User: The target is a tail assembly chaperone from Anaerofustis.

Target sequence: MLEINGKTYELKYTVGRIRMIEDTLGISLMATMVNANGMLSTSQLCNFIAFGLKENGKDYVDFNEGIKIADELLEKKGYANITTTVIEAIQRDCPFFFQAD

Starting minibinder: PIRPGERLSPREKRRLRRRLFAAYVRALRVILRNNGDDPEAFMFLQQLAFRAVFAGLREVNDAPDA

Folding the sequences together gives this model.
Amino acid sequence: MLEINGKTYELKYTVGRIRMIEDTLGISLMATMVNANGMLSTSQLCNFIAFGLKENGKDYVDFNEGIKIADELLEKKGYANITTTVIEAIQRDCPFFFQAD
Amino acid sequence: PIRPGERLSPREKRRLRRRLFAAYVRALRVILRNNGDDPEAFMFLQQLAFRAVFAGLREVNDAPDA
Repeated sequence: MLEINGKTYELKYTVGRIRMIEDTLGISLMATMVNANGMLSTSQLCNFIAFGLKENGKDYVDFNEGIKIADELLEKKGYANITTTVIEAIQRDCPFFFQAD
Repeated sequence: PIRPGERLSPREKRRLRRRLFAAYVRALRVILRNNGDDPEAFMFLQQLAFRAVFAGLREVNDAPDA
């Protein structure tokens, strides 16, 4: 759960949201992590946040709003907190990365 | 995490991959708790943890099918 500017949000990933991120950035998530030893760039983190943000009990936030919130989250909480939060959400929501059988 | 030459079923491989990535997340939480206000230390330790987990994932993926 993420709190900023008096509102609470959650990160929620589905296959569709991950595909949107990968298509938008022109990347494969797993290949990118392998090449960067697990690190995501600031731009990558912001896009993961923007496409994953839901206001509690509501639909996904608009992309332009999501990017603005992502910038604020990185500024106020820092790279370490935000990276850990994003990777936790991917681990929780994306078991499909581990079903290659 | 696996012995050399160990055969793994597809179900065992899937389970081990999930456990390895969960272990990565747990490592990140510890690194964050201990180094959260030191971005250089966090990034260094994050990369070290990832390399260890990725080596494990390669071992699982390379194991012969059972």

Reply: All structures and outcomes discussed here are computed predictions, with no experimental check.

User: The starting design is our template, the best so far. What about R14E, L32F and Q47E? Binder R14 forms a salt bridge with the target's D101, L32 lies against target A80, N81 and T84, and Q47 hydrogen-bonds to target N37.

Reply: This mutant is predicted to destabilize the complex greatly, and it has no reliable placement on the target. E14 may be repelled by D101, but the edits' effects cannot be separated.

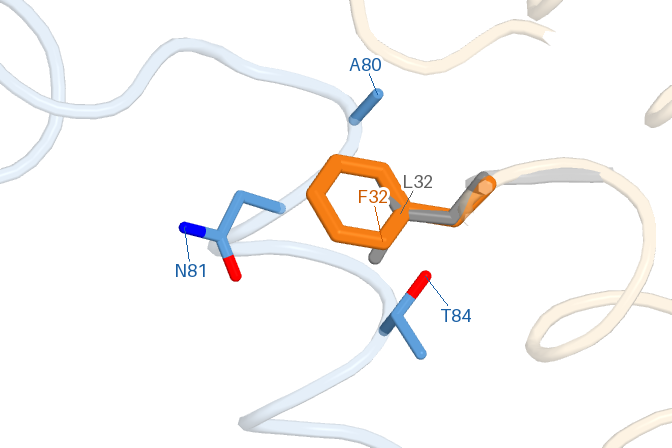
L32F beside target A80, N81 and T84, with the old side chain gray, the new one orange and target residues blue. These views use one predicted model apiece and draw its polar contacts as dashes; the discussion ignores those that don't recur across predictions.

User: And R11G with F50I? R11 has no lasting target contact, while F50, in helix 2, covers the target's M33, V34, N37 and G38.

Reply: Strong destabilization is predicted, again with the binding mode unresolved. Isoleucine probably covers less of that patch than a flat ring does, and glycine could loosen helix 1.

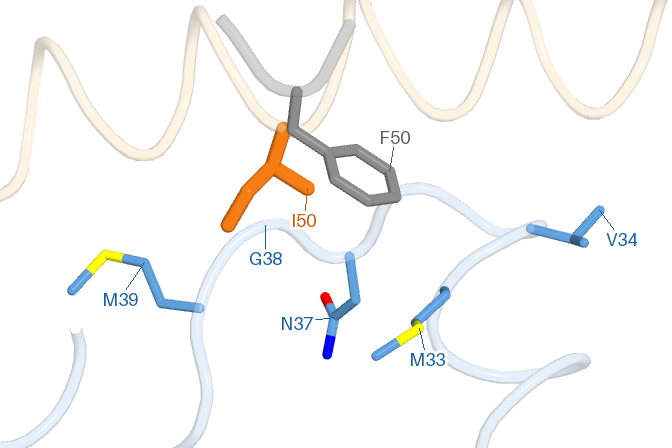
F50I with target M33, V34, N37, G38 and M39.

User: What about R14S, R18I and V25K? R14 pairs with target D101, R18 rests on target F98, and V25 meets target I87, E88 and Q91.

Reply: They are predicted to destabilize the complex severely, leaving no trustworthy pose. Serine cannot form the salt bridge, and lysine may fit poorly where valine sits against I87.

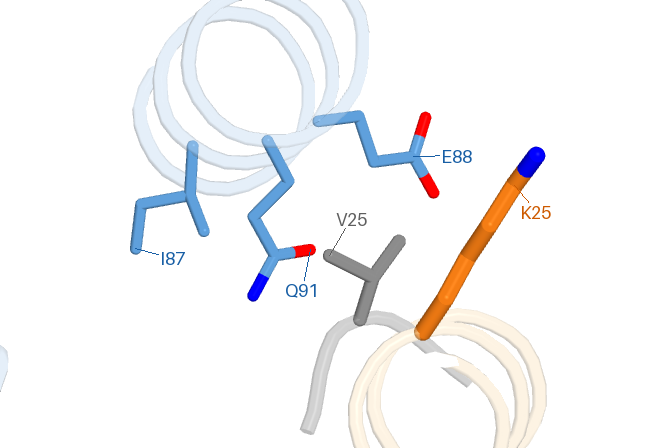
V25K with target I87, E88 and Q91.

User: Consider F21M, F42H and F50V. On the target, F21 touches I87, Q91 and F98, F42 touches Y79, A80 and T83, and F50 covers the patch around V34.

Reply: The prediction is a far less stable complex of uncertain arrangement. Replacing these rings together likely removes hydrophobic contact from both helices.

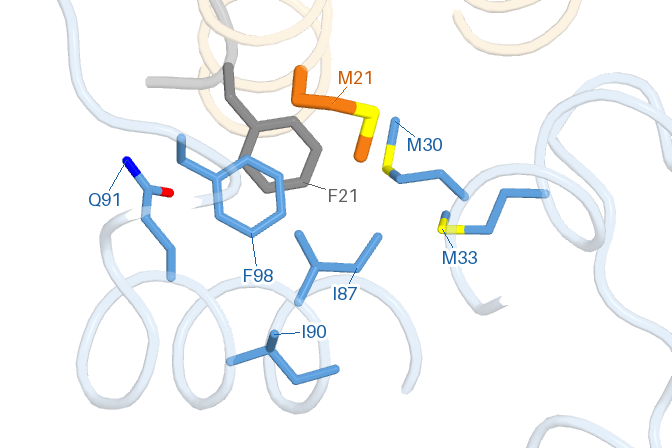
F21M with target M30, M33, I87, I90, Q91 and F98.

User: How do L32D and Q46K fare? L32 sits by target A80, N81 and T84. Q46 hydrogen-bonds to the backbone of target G38 and touches target M39.

Reply: They are predicted to destabilize the complex heavily, and no dependable pose emerges. Lysine may be unable to reproduce glutamine's backbone bond, though neither edit is tested alone.

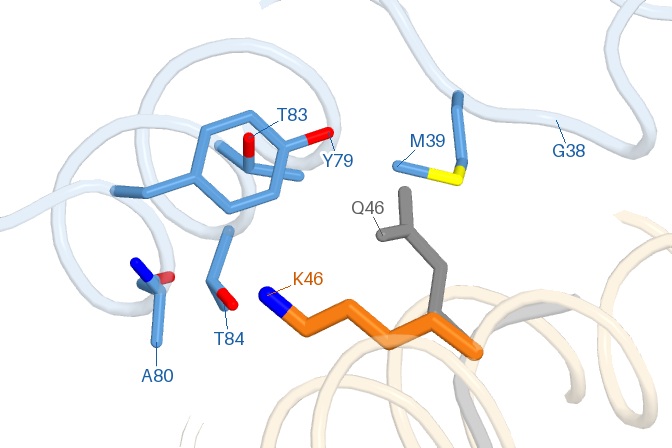
Q46K overlaid on the template's pose, with target G38, M39, Y79, A80, T83 and T84.

User: What of V25P and R29K? V25 contacts target I87, E88 and Q91, and R29 makes a salt bridge with that same E88.

Reply: The pair is predicted to destabilize the complex. P25 keeps valine's partners and K29 keeps the bridge, but binder R18 loses target F98 and binder F21 loses target I87. Proline lacks the amide hydrogen a helix needs, so it may distort helix 1.

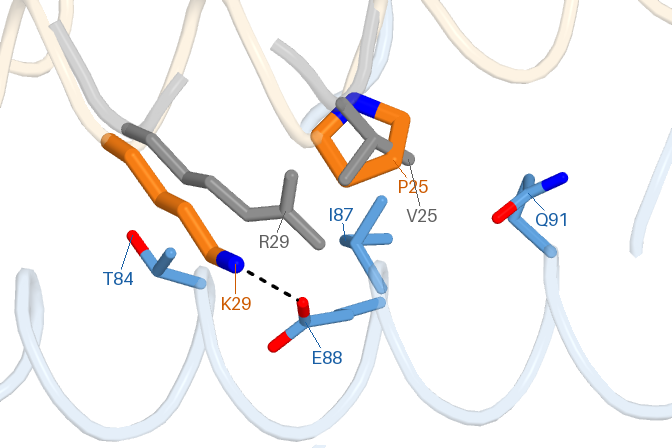
V25P and R29K with target T84, I87, E88 and Q91.

User: Suppose we take R18F and L32N, where R18 touches target F98 and L32 touches target A80, N81 and T84.

Reply: Predicted stability is essentially unchanged, so the template stays. F18 still meets F98, N32 retains A80 and T84, and binder Y24 gains a hydrogen bond to the backbone of target G38. Apparently position 18 needs no charge and position 32 can be polar.

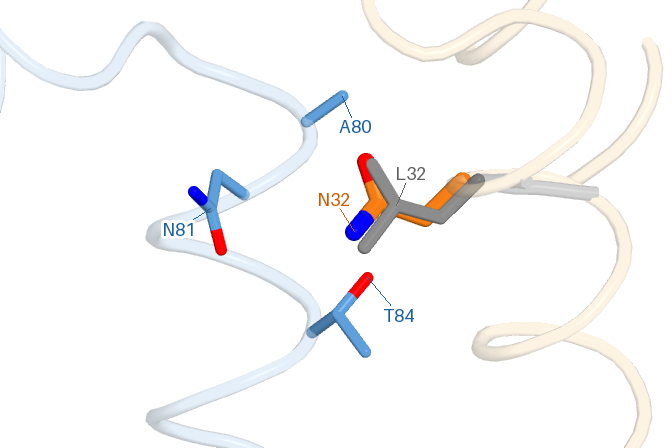
L32N with target A80, N81 and T84.

User: And R14L with R29E? R14 touches target Q99 and pairs with target D101, while R29 pairs with target E88.

Reply: A large destabilization is predicted. Both salt bridges disappear, L14 only grazes target P95, and E29 just brushes target T84 and E88. Placing glutamate opposite glutamate probably adds repulsion.

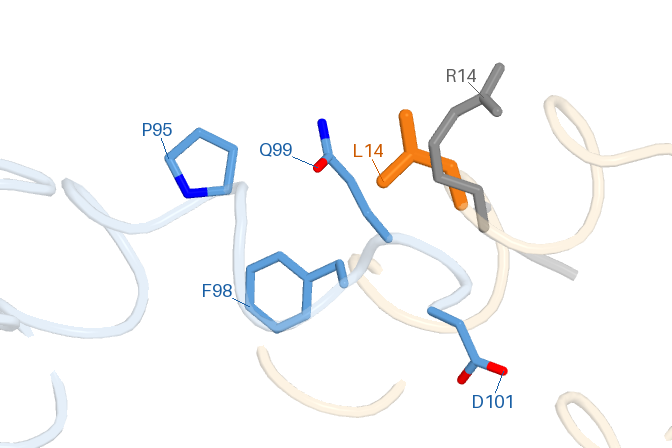
R14L with target P95, F98, Q99 and D101.

User: What happens with F21S and Q47Y? F21 lies against target I87, Q91 and F98. Q47 touches target M39 and hydrogen-bonds to target N37.

Reply: These edits are predicted to destabilize the complex markedly. S21 hydrogen-bonds to Q91 and still touches F98, while Y47 only leans on N37. Binder R17 and R18 both lose F98. A small polar group likely cannot replace the ring's nonpolar surface.

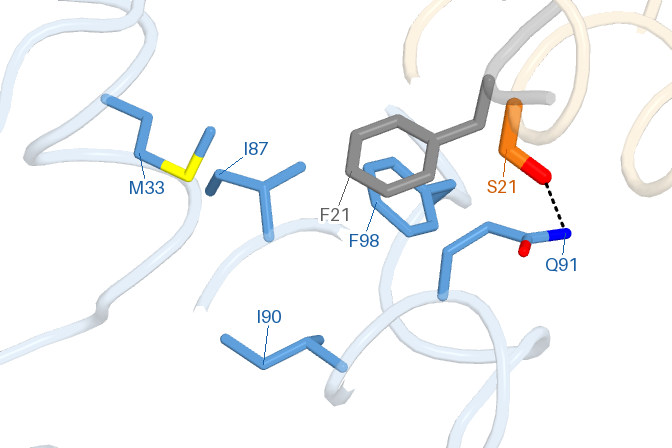
F21S with target M33, I87, I90, Q91 and F98.

User: How about Q46W and R51Q? Q46 bonds to the backbone of target G38, and R51 rests against target N37.

Reply: The complex is predicted to be much less stable, and the binder's position is unclear. Tryptophan may be too bulky beside this target loop and may forfeit the backbone bond, although R51Q could contribute.

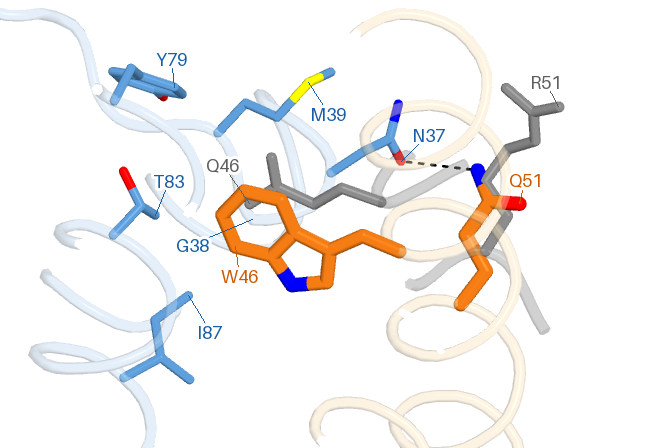
Q46W and R51Q with target N37, G38, M39, Y79, T83 and I87.

User: What about R18M and P39V? R18 contacts target F98, and binder P39, in helix 2, has no regular partner on the target.

Reply: This mutant is predicted to stabilize the complex and becomes the template. M18 keeps the F98 contact, and V39 lightly touches target Y79. Such small contact changes explain little, though removing proline might let helix 2 settle better.

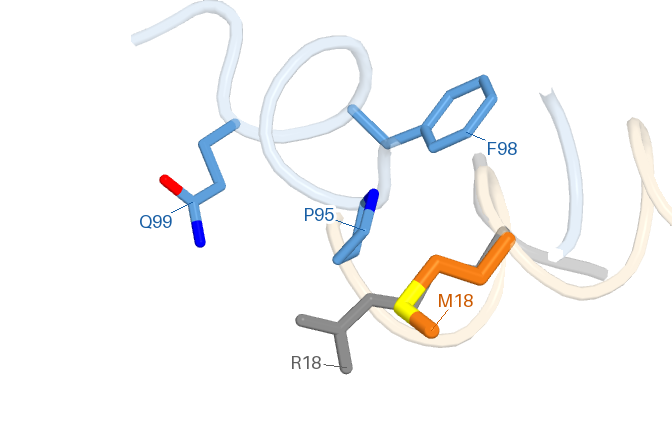
R18M with target P95, F98 and Q99.

User: On that template, what do F21W and L32F do? F21 meets target I87, Q91 and F98, and L32 meets target A80, N81 and T84.

Reply: They are predicted to destabilize the complex. F32 keeps leucine's partners, but W21 trades I87 and Q91 for target M30 and M33. Binder R17 and M18 shift from target F98 to Q99. The larger ring at 21 may need a different orientation, disturbing its neighbors.

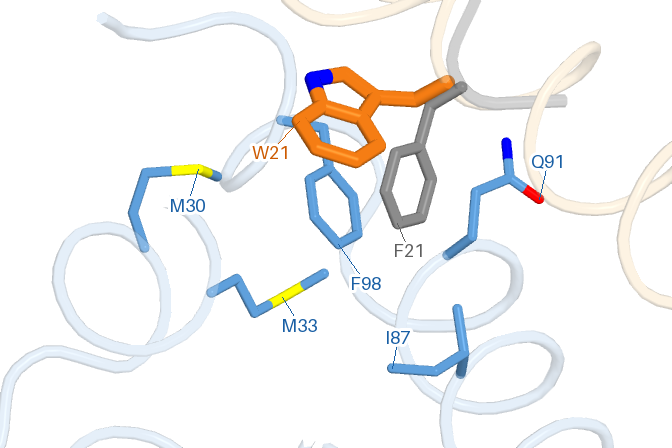
F21W with target M30, M33, I87, Q91 and F98.

User: And M43Q with V53F? M43 touches the target's M39 and Y79, while V53, also in helix 2, makes no consistent target contact.

Reply: Stabilization is predicted, so both edits enter the template. Q43 keeps methionine's partners, and F53 reaches target F98. Binder F21 adds target I90 and binder V39 settles against Y79, though M18 loosens from F98 and Q47 loses its hydrogen bond to target N37. The added aromatic contact plausibly helps, but neither edit is isolated.

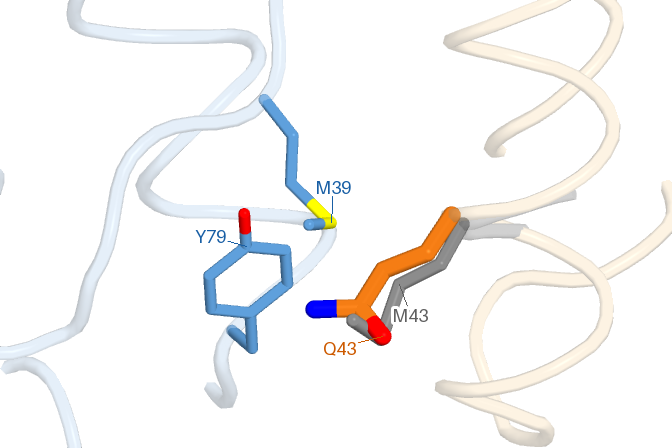
M43Q with target M39 and Y79.

User: What about R29K and F50W? R29 pairs with target E88, and F50 covers target M33, V34, N37 and G38.

Reply: Predicted stability stays about level, and the template is kept. K29 preserves the salt bridge, W50 covers the same patch, and Q47 regains its bond to N37. A positive charge and a large ring seem sufficient here, which points to proline as the likelier problem in V25P with R29K.

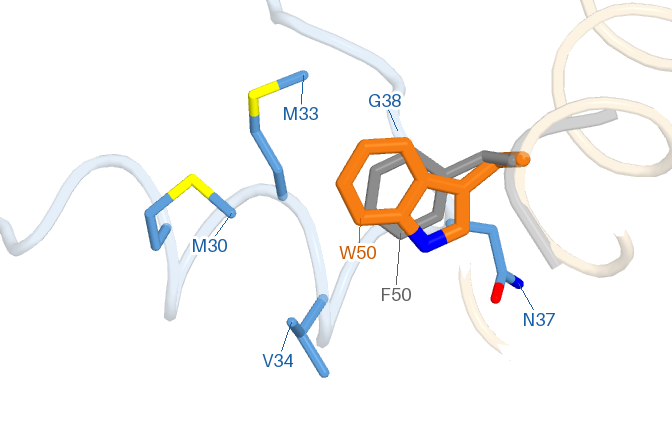
F50W with target M30, M33, V34, N37 and G38.

User: Consider R17K and F42T. R17 hydrogen-bonds to the backbone of target F98 and A100, and F42 lies on target Y79, A80 and T83.

Reply: The mutant is predicted to destabilize the complex sharply, with no convincing pose. Lysine lacks arginine's broad hydrogen-bonding group, and threonine offers much less surface than phenylalanine, so either could be responsible.

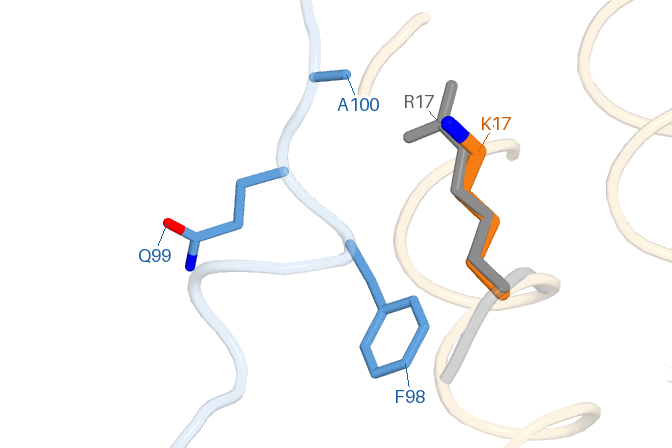
R17K overlaid on the template's pose, with target F98, Q99 and A100.

User: How do P10I and F21E fare? P10 has no persistent target contact, and F21 now touches target I87, I90, Q91 and F98.

Reply: The predicted result is a large loss of stability. I10 stays clear of the target, and E21 retains only F98. Binder R14 loses its packing against target Q99, and R17 lets go of F98. A charge in this mostly hydrophobic site is the likely cause.

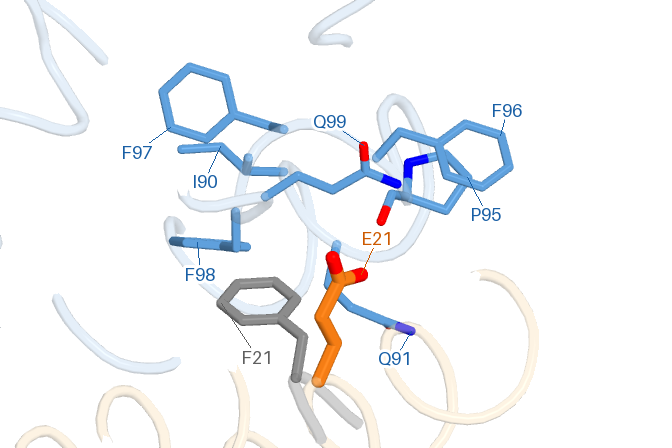
F21E with target I90, Q91, P95, F96, F97, F98 and Q99.

User: What of R17F, L28E and Q43M? R17 bonds to the backbone of target F98 and A100, L28 touches target I87, and Q43 touches target M39 and Y79.

Reply: Together they are predicted to destabilize the complex greatly. F17 lies along target F98, Q99 and A100 without hydrogen bonds, E28 leaves I87 and bonds to target T84, and M43 keeps only M39. Losing both the backbone bonds and the nonpolar contact with I87 probably matters.

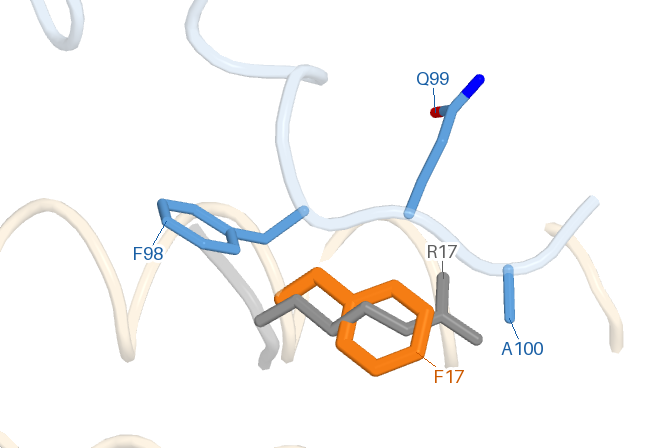
R17F with target F98, Q99 and A100.

User: And M18Q, L32D and R33E? M18 only skims target P95 and F98, L32 contacts target A80, N81 and T84, and binder R33 has no stable target contact.

Reply: This combination is predicted to stabilize the complex and becomes the template. Q18 rests on P95, D32 keeps just A80, and E33 remains uninvolved. Binder R14 and R17 gain hydrogen bonds to target Q99, while R17 leaves F98 and F21 leaves I87. The new bonds may help, but no single edit can take the credit. Since D32 is tolerated here, Q46K looks the likelier problem in their earlier pairing.

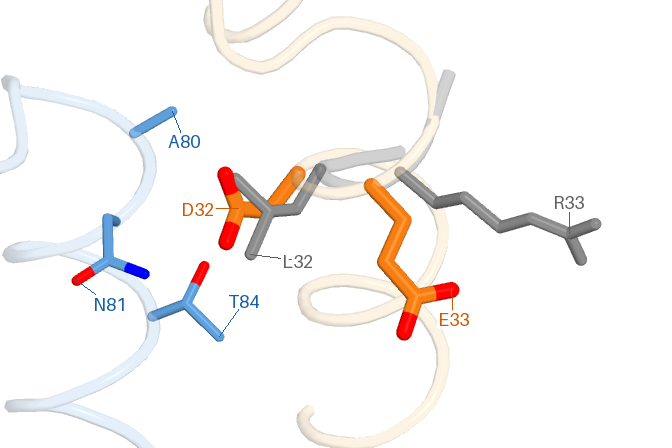
L32D and R33E with target A80, N81 and T84.

User: Which design is best overall?

Reply: The current template, carrying R18Q, L32D, R33E, P39V, M43Q and V53F. It is predicted to form a far more stable complex than the starting design, with a confidently modelled interface.

Its sequence is: PIRPGERLSPREKRRLRQRLFAAYVRALRVIDENNGDDVEAFQFLQQLAFRAFFAGLREVNDAPDA

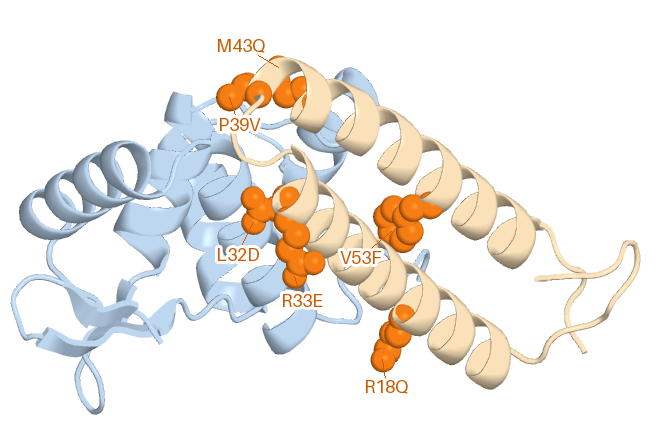
The whole final complex, with the target pale blue, the binder pale orange and side chains that differ from the start as orange spheres.

User: What does this target want from a binder?

Reply: The predictions favor a hydrophobic center spread over both binder helices, though every lesson comes from combined edits. They favor F21 against target I90, Q91, P95 and F98, F42 against target Y79, A80 and T83, and phenylalanine or tryptophan at 50 over target M33, V34, N37 and G38. Binder Y24, V25 and L28 cover target I87, and F53 adds a ring beside target F98.

Around that center, they favor arginines at 14 and 17 near target Q99, arginine or lysine at 29 facing target E88, and Q46 bonded to the backbone of target G38. In the best design, binder V39 and Q43 meet target Y79, with Q43 forming a hydrogen bond. Binder positions 18 and 32 appear tolerant, including of polar side chains.

The predictions argue against replacing F21, shrinking the rings at 42 and 50, putting proline or lysine at 25, placing acidic residues at 14, 28 or 29, and swapping Q46 for lysine or tryptophan.